Interviewer: The starting design is a 65-residue minibinder: KKKKLSALAKLREERRAKMKNRTPKYRELLAKALKTAFKIIVLGDSDPKFEKEVRKLVKEMDKVA

Its target is a DUF4240 domain-containing protein from Bacillaceae: MTEKQMKQFEEALAKKLYKLDTEKHARSIGEAAYVDEETFFSPDFFLYARCLAVAKGKDFYEHVVKHPEAMPKDDEFEELLTLAAEAFEEKTKDEWDYVPSKDYETFSNERGWR

Here is the predicted structure of the unmutated complex.
């Protein structure tokens, strides 16, 4: 896999994760679900749950985008986040420094949280 | 201005701490995992077997790390 393809992967992943970064989706991840501003909520667990939703395939992902209640519950797949960076550093021996067009950290999608 | 560690930076640190010796087998599994995930995320494959395959490959990477 080329360096360009590794960056392409990261860009596509970031856009898909950003799209799921909404309050409605965060309410549907199981026991760790978002409740309100006064209740503990793990931003990183929500990111990892979103990784799983993306990994389940295009049709699953597109369905969840439209139907937040279909989010995976009580499960995560954060290892998806490191694949491109690790592969890049293995191939090039240089530090991974690619910055995708969308920030996928939880709360970055302001529209999704108001 | 001090920066907080992003989720990626935290995970990268954790992976580096586990990866004292990267073997040819580790590199092989990593390449397969990324190639399979690329089918899903970039090429838009919908087959649920590929998510299971990526999970299995990542678990095998941890065993040989």
């Amino acid at each position: 896999m080329t360096e360009k393809q590794m960056k392409q992967f990261e860009e596509a992943l970031a856009k898909k994760l950003y799209k799921l970064d909404t309050e409605k989706h965060a309410r549907s991840i199981g026991e760790a679900a978002y409740v309100d501003e006064e209740t503990f909520f793990s931003p990183d667990f929500f990111l990892y749950a979103r990784c799983l939703a993306v990994a389940k395939g295009k049709d699953f992902y597109e369905h969840v985008v439209k139907h937040p209640e279909a989010m995976p519950k009580d499960d995560e797949f954060e290892e998806l986040l490191t694949l491109a960076a690790e592969a890049f550093e293995e191939k090039t021996k240089d530090e991974w420094d690619y910055v995708p067009s969308k920030d996928y950290e939880t709360f970055s999608n302001e529209r999704g949280w108001r | 201005k001090k920066k907080k560690l992003s989720a990626l930076a935290k995970l990268r640190e954790e992976r580096r701490a586990k990866m004292k010796n990267r073997t040819p087998k580790y590199r092989e599994l990593l390449a397969k995992a990324l190639k399979t995930a690329f089918k899903i995320i970039v090429l838009g494959d919908s087959d649920p077997k590929f998510e299971k395959e990526v999970r299995k490959l990542v678990k095998e990477m941890d065993k040989v790390a």

How does the binder sit?

Designer: On three helices. The first faces an acidic stretch including target E86 and E89. The second lays L30, L34, F38 and I41 along a hydrophobic patch around target F9 and L83. The third crosses target A55 and F77. All structures and binding changes here are computed, with no measurement to confirm them.

Interviewer: Do R to E at position 27, L to I at 30, F to Y at 38 and S to D at 46 improve on the start's affinity?

Designer: No, predicted affinity is about equal. Binder Y38 adds a hydrogen bond to target Q8, and I30 extends to target E90. But the new acids at 27 and 46 sit near target E90 and D59, so gains and repulsion may cancel. The start remains the incumbent.

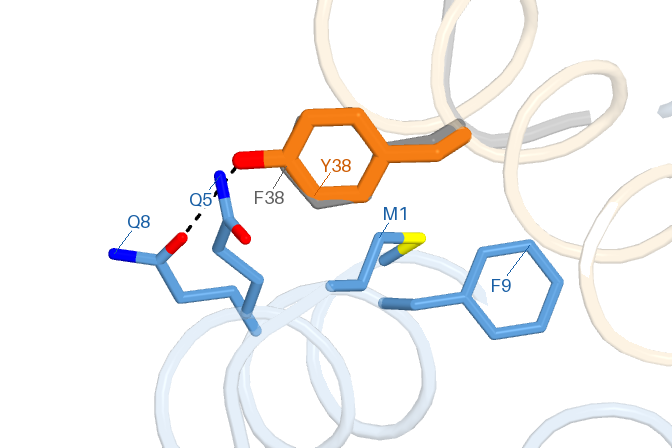
F to Y at position 38 beside target M1, Q5, Q8 and F9, with the old side chain gray, the new orange and the target blue. Each close-up shows one of several predicted models, with close polar atoms joined by dashes; the description keeps to bonds found in a majority of the models.

Interviewer: How would binding shift with L to I at position 34, E to I at 51, R to H at 55 and V to S at 58?

Designer: It is predicted to weaken, so the start stays. Binder I34 keeps leucine's contacts and S58 hydrogen-bonds to target E79, but positions 51 and 55 lose their salt bridges to target K56 and D75. That may contribute, though no mutation is isolated.

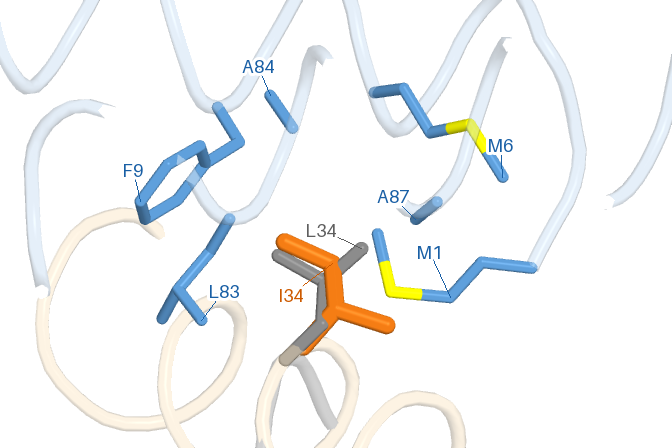
L to I at position 34, with target F9, L83 and A84.

Interviewer: True or false: L to Q at position 8 would favor binding over the incumbent.

Designer: True, by prediction. Leucine only grazes a largely polar corner of the target. Glutamine rests against target Y104 and hydrogen-bonds to E105, so an amide seems better matched there. Binder R12 also switches from target E89 to E95. This variant becomes the incumbent.

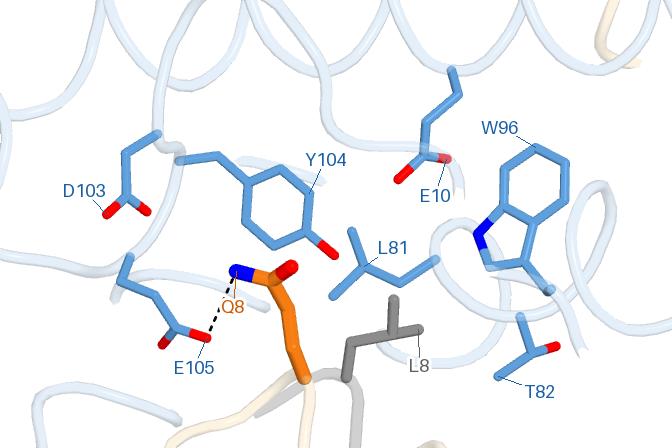
L to Q at position 8, with target W96, Y104 and E105.

Interviewer: Does the variant with R to H at position 12 retain less affinity?

Designer: Yes, it is predicted to retain less, and is dropped. Histidine lies against target A85 and E89, giving up arginine's salt bridge to E95. Binder Q8 also trades target E105 for E10 and L81. The contacts don't single out a cause.

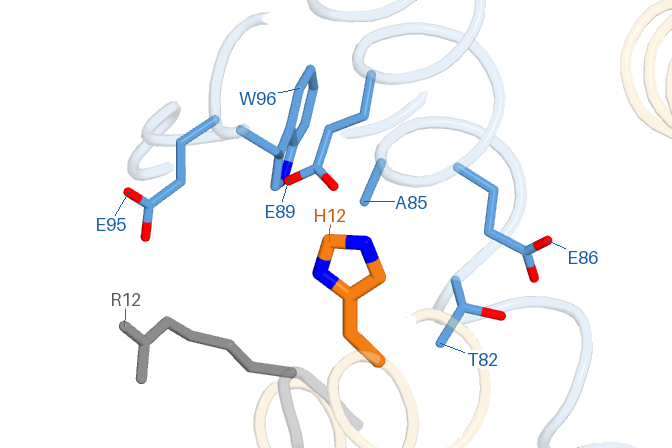
R to H at position 12, with target A85, E89 and E95.

Interviewer: Does S to T at position 6 give better affinity?

Designer: No, about equal in the prediction. Both small hydroxyl side chains touch target E105 from a binder loop, and the extra methyl apparently adds little. Serine stays.

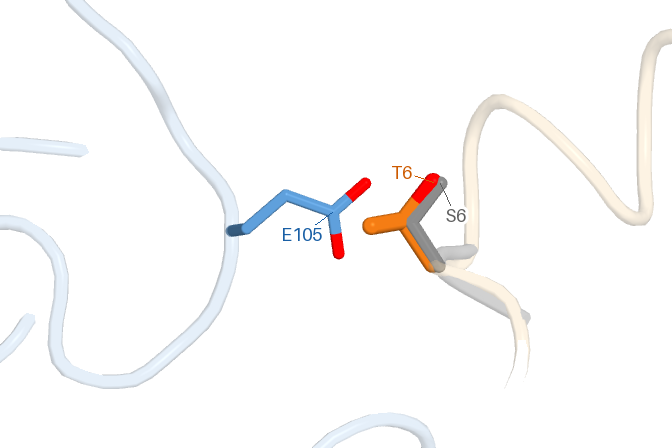
S to T at position 6, beside target E105.

Interviewer: What happens with R to M at position 12, M to V at 19, L to F at 34 and I to V at 41?

Designer: Binding is predicted to strengthen. Binder M12 replaces a salt bridge with packing against target T82, A85 and E86, and the larger F34 also reaches target M6 and A87. Binder V41 loses target V54 and L80, while V19 has no lasting contact. Binder Q8 now hydrogen-bonds to target E10, W96 and the L81 backbone. Better nonpolar coverage may help, but the credit belongs to the set, all carried into the new incumbent.

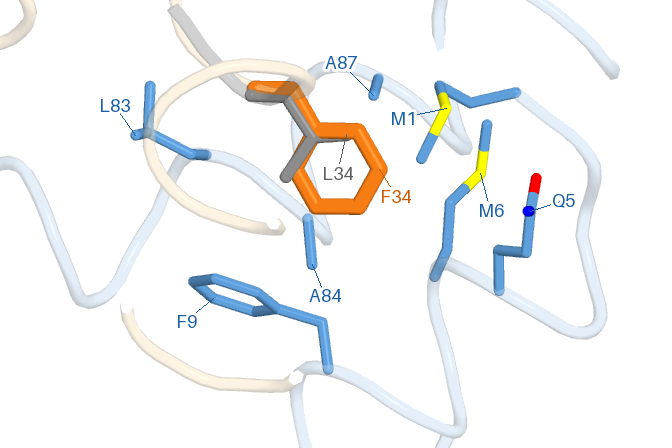
L to F at position 34, with target M1, M6, F9, L83 and A87.

Interviewer: True or false: A to M at position 37 would favor binding.

Designer: False; predicted binding is unaffected. Alanine touches target F9, and methionine extends to A55, L80 and L83. There is apparently room, but filling it brings no clear gain. Alanine stays.

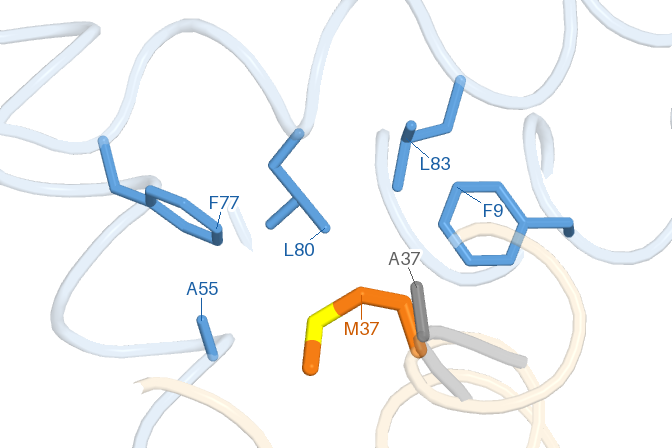
A to M at position 37, with target F9, A55, L80 and L83.

Interviewer: Does reverting F to L at position 34 leave less affinity?

Designer: No, the same is expected. Leucine gives up target M6 and A87 but still covers M1, F9, L83 and A84. So the ring alone probably doesn't explain the earlier gain. The incumbent keeps F34.

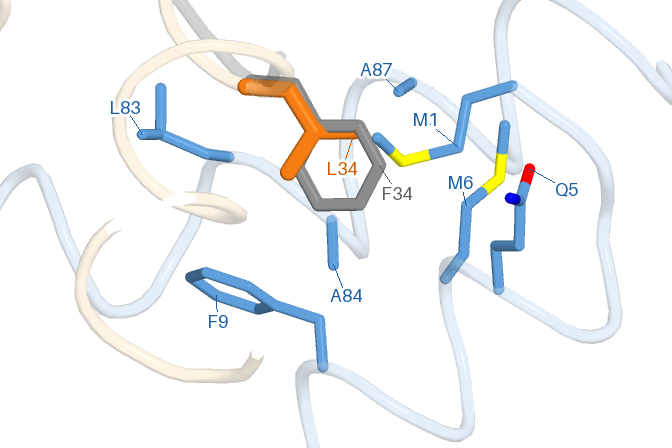
F to L at position 34, with target M1, F9, L83 and A84.

Interviewer: Does I to T at position 40 beat the incumbent's affinity?

Designer: No, computed affinity is about level. Threonine keeps the contact with target A55 and adds G57, suggesting this spot can do without a large hydrophobe. Isoleucine stays.

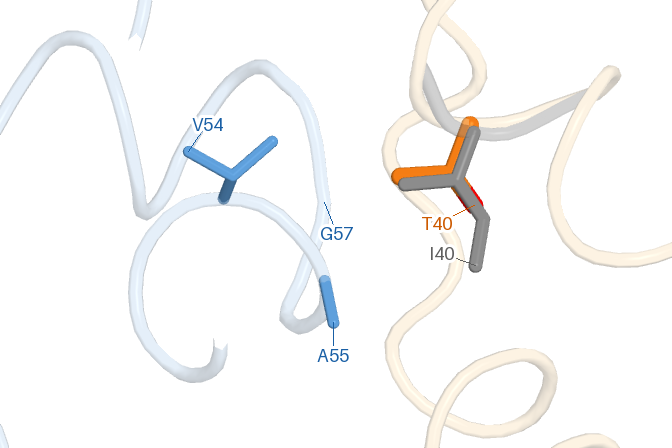
I to T at position 40, with target A55 and G57.

Interviewer: How would binding respond to S to T at position 6, M to L at 12, R to M at 22 and V to A at 54?

Designer: It is not expected to shift, so the incumbent holds. Binder L12 still covers target T82 and A85, and A54 still meets target F77. Binder M22 touches target E90 without the salt bridge, and T6 stays peripheral. The preserved packing may suffice.

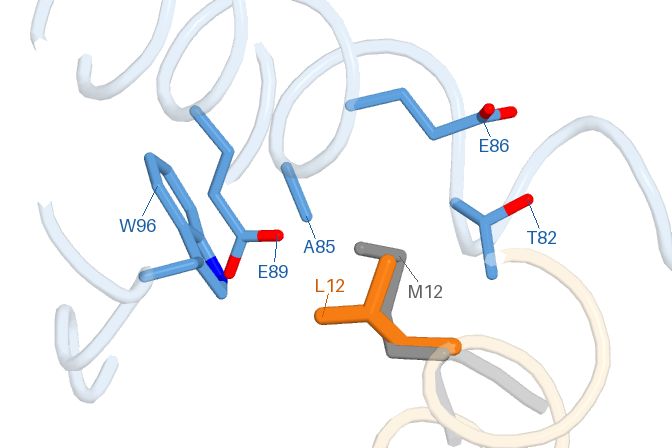
M to L at position 12, with target T82, A85 and E86.

Interviewer: True or false: S to T at position 6, A to K at 7, M to R at 12 and K to L at 32 would favor binding.

Designer: False; the prediction disfavors them, and none is kept. Binder K7 gains salt bridges to target D44 and E105, while T6 and L32 stay off the target. But binder R12 leaves methionine's patch for target W96, and binder Q8 loses its bonds to target W96 and L81. That rearrangement may outweigh the new charge pairs.

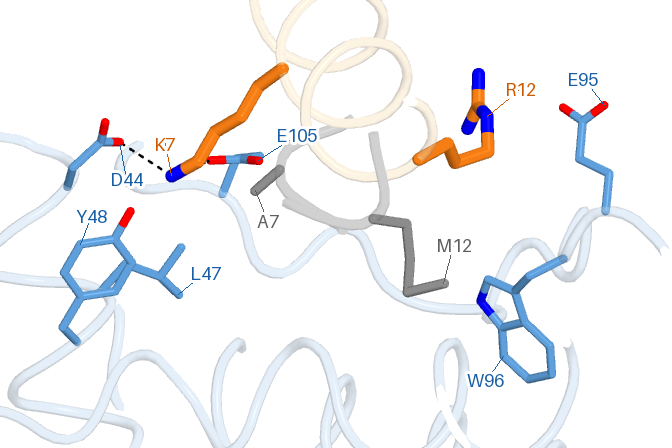
A to K at position 7 and M to R at 12, the old binder overlaid on the new pose, with target D44, W96 and E105.

Interviewer: Does the variant with F to V at position 38 hold less affinity?

Designer: No, it is modelled to hold the same. Valine keeps target M1 but loses Q5, Q8 and F9, and the contacts don't explain why that costs so little. Phenylalanine stays.

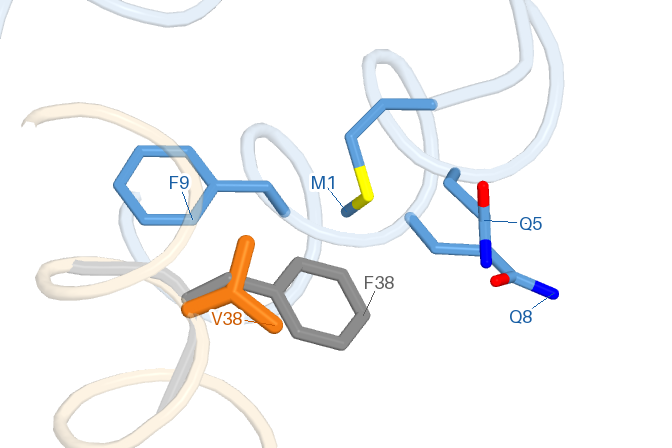
F to V at position 38, with target M1, Q5, Q8 and F9.

Interviewer: Is affinity better with A to K at position 7, V to I at 41, E to Y at 51 and R to K at 55?

Designer: No, predicted affinity is about equal, and the incumbent stands. Binder K7 pairs with target D44 and hydrogen-bonds to Y48, and I41 regains target V54. Binder Y51 and K55 touch target F77, but the salt bridges to K56 and D75 disappear. These changes may offset each other.

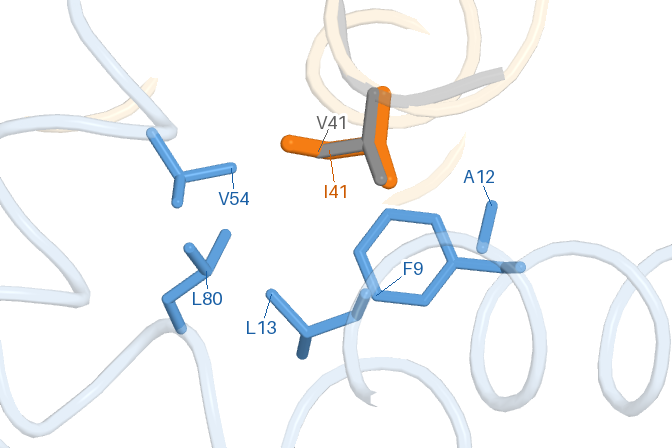
V to I at position 41, with target F9, A12, L13 and V54.

Interviewer: How would binding move with A to K at position 7, F to K at 34, F to Y at 38 and V to I at 54?

Designer: It would likely weaken, the predictions say. Binder K7 and Y38 bond as in earlier neutral variants, and I54 still meets target F77. Binder K34, however, loses target F9, L83 and A84. A charge on that hydrophobic patch is my main suspect, though it isn't isolated. Nothing carries forward.

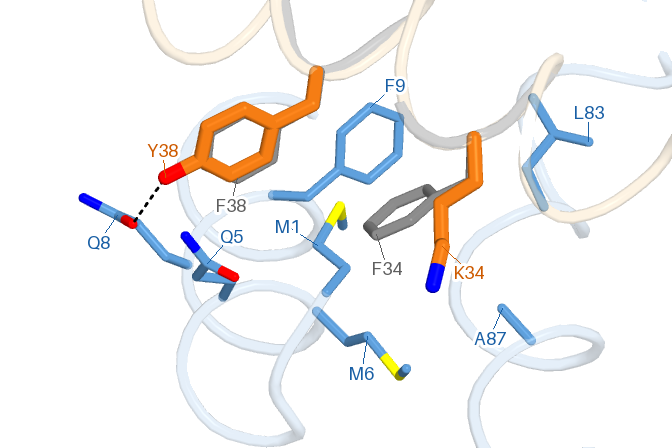
F to K at position 34 and F to Y at 38, with target M1, F9 and L83.

Interviewer: True or false: R to A at position 27 would favor binding.

Designer: False; computed binding is unaffected. Alanine still touches target E90 without the salt bridge, which seems dispensable, perhaps because binder R22 pairs with the same acid. Arginine stays.

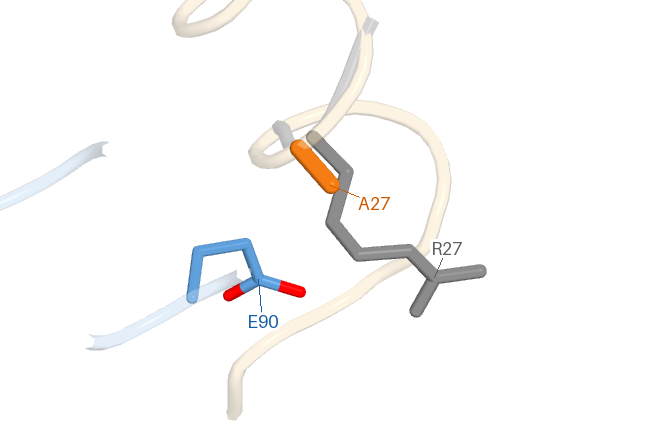
R to A at position 27, beside target E90.

Interviewer: Does D to A at position 45 leave less affinity?

Designer: No, the same is predicted. This loop residue hydrogen-bonds to target K58 backbone to backbone, which alanine can do too. The incumbent is unchanged.

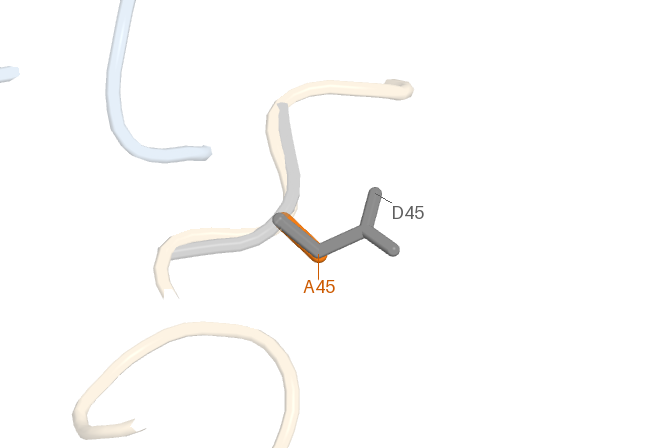
D to A at position 45, with no target residue near enough to draw.

Interviewer: Do Q to H at position 8, R to V at 22, F to K at 34 and F to E at 38 improve affinity?

Designer: No, predicted affinity is far poorer, and the variant is dropped. It has no reliable pose, so its contacts are unknown. Plausibly, charging both rings that covered target F9 is too much, especially while also replacing binder Q8 and R22.

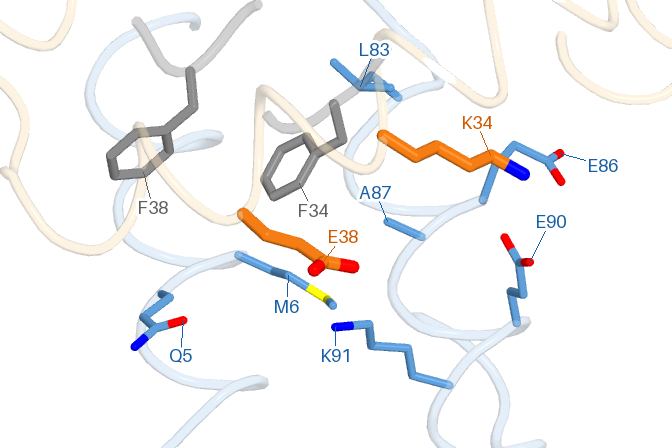
F to K at position 34 and F to E at 38, with target Q5, M6, L83 and A87.

Interviewer: How would binding shift with I to L at position 40?

Designer: Probably not at all, by prediction. Isoleucine rests on target A55, whereas leucine only brushes A55, G57 and K58, again suggesting a tolerant position. Isoleucine stays.

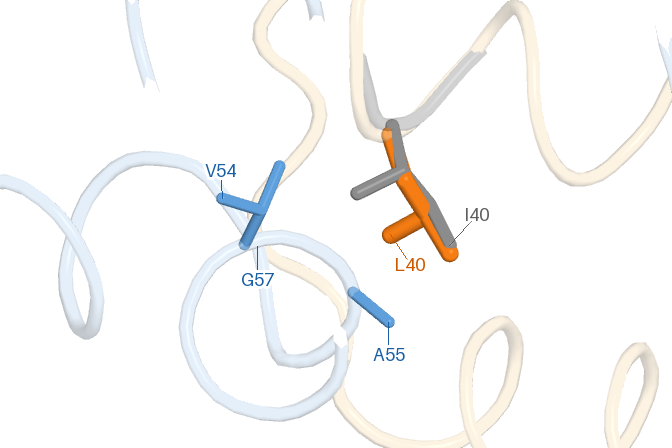
I to L at position 40, with target V54, A55 and G57.

Interviewer: Which design comes out best?

Designer: The one carrying L to Q at position 8, R to M at 12, M to V at 19, L to F at 34 and I to V at 41. It has a confidently modelled interface and is predicted to bind better than the start: KKKKLSAQAKLMEERRAKVKNRTPKYRELLAKAFKTAFKIVVLGDSDPKFEKEVRKLVKEMDKVA

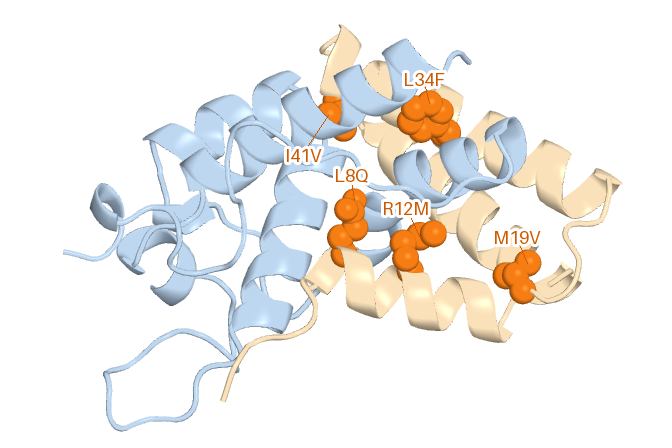
The final complex, target pale blue and binder pale orange, with side chains changed from the start as orange spheres.

Interviewer: What does this target want from a binder?

Designer: The predictions favor glutamine at binder position 8, hydrogen-bonding in the corner by target E10 and W96, and methionine or leucine at 12, over target T82 and A85. They favor a nonpolar second helix: phenylalanine or leucine at 34 against target F9 and L83, flanked by aliphatic residues at 30 and 41.

The best design also keeps binder R15 and R16 against target E86 and E89, and E51 and R55 against target K56 and D75, though none was changed alone. Binder positions 6, 27, 37, 40 and 45 look tolerant, as does 38 with uncharged replacements.

The predictions argue against histidine at 12 and, less directly, against charges on the hydrophobic patch, particularly at 34. Extra contacts alone often bring no predicted gain.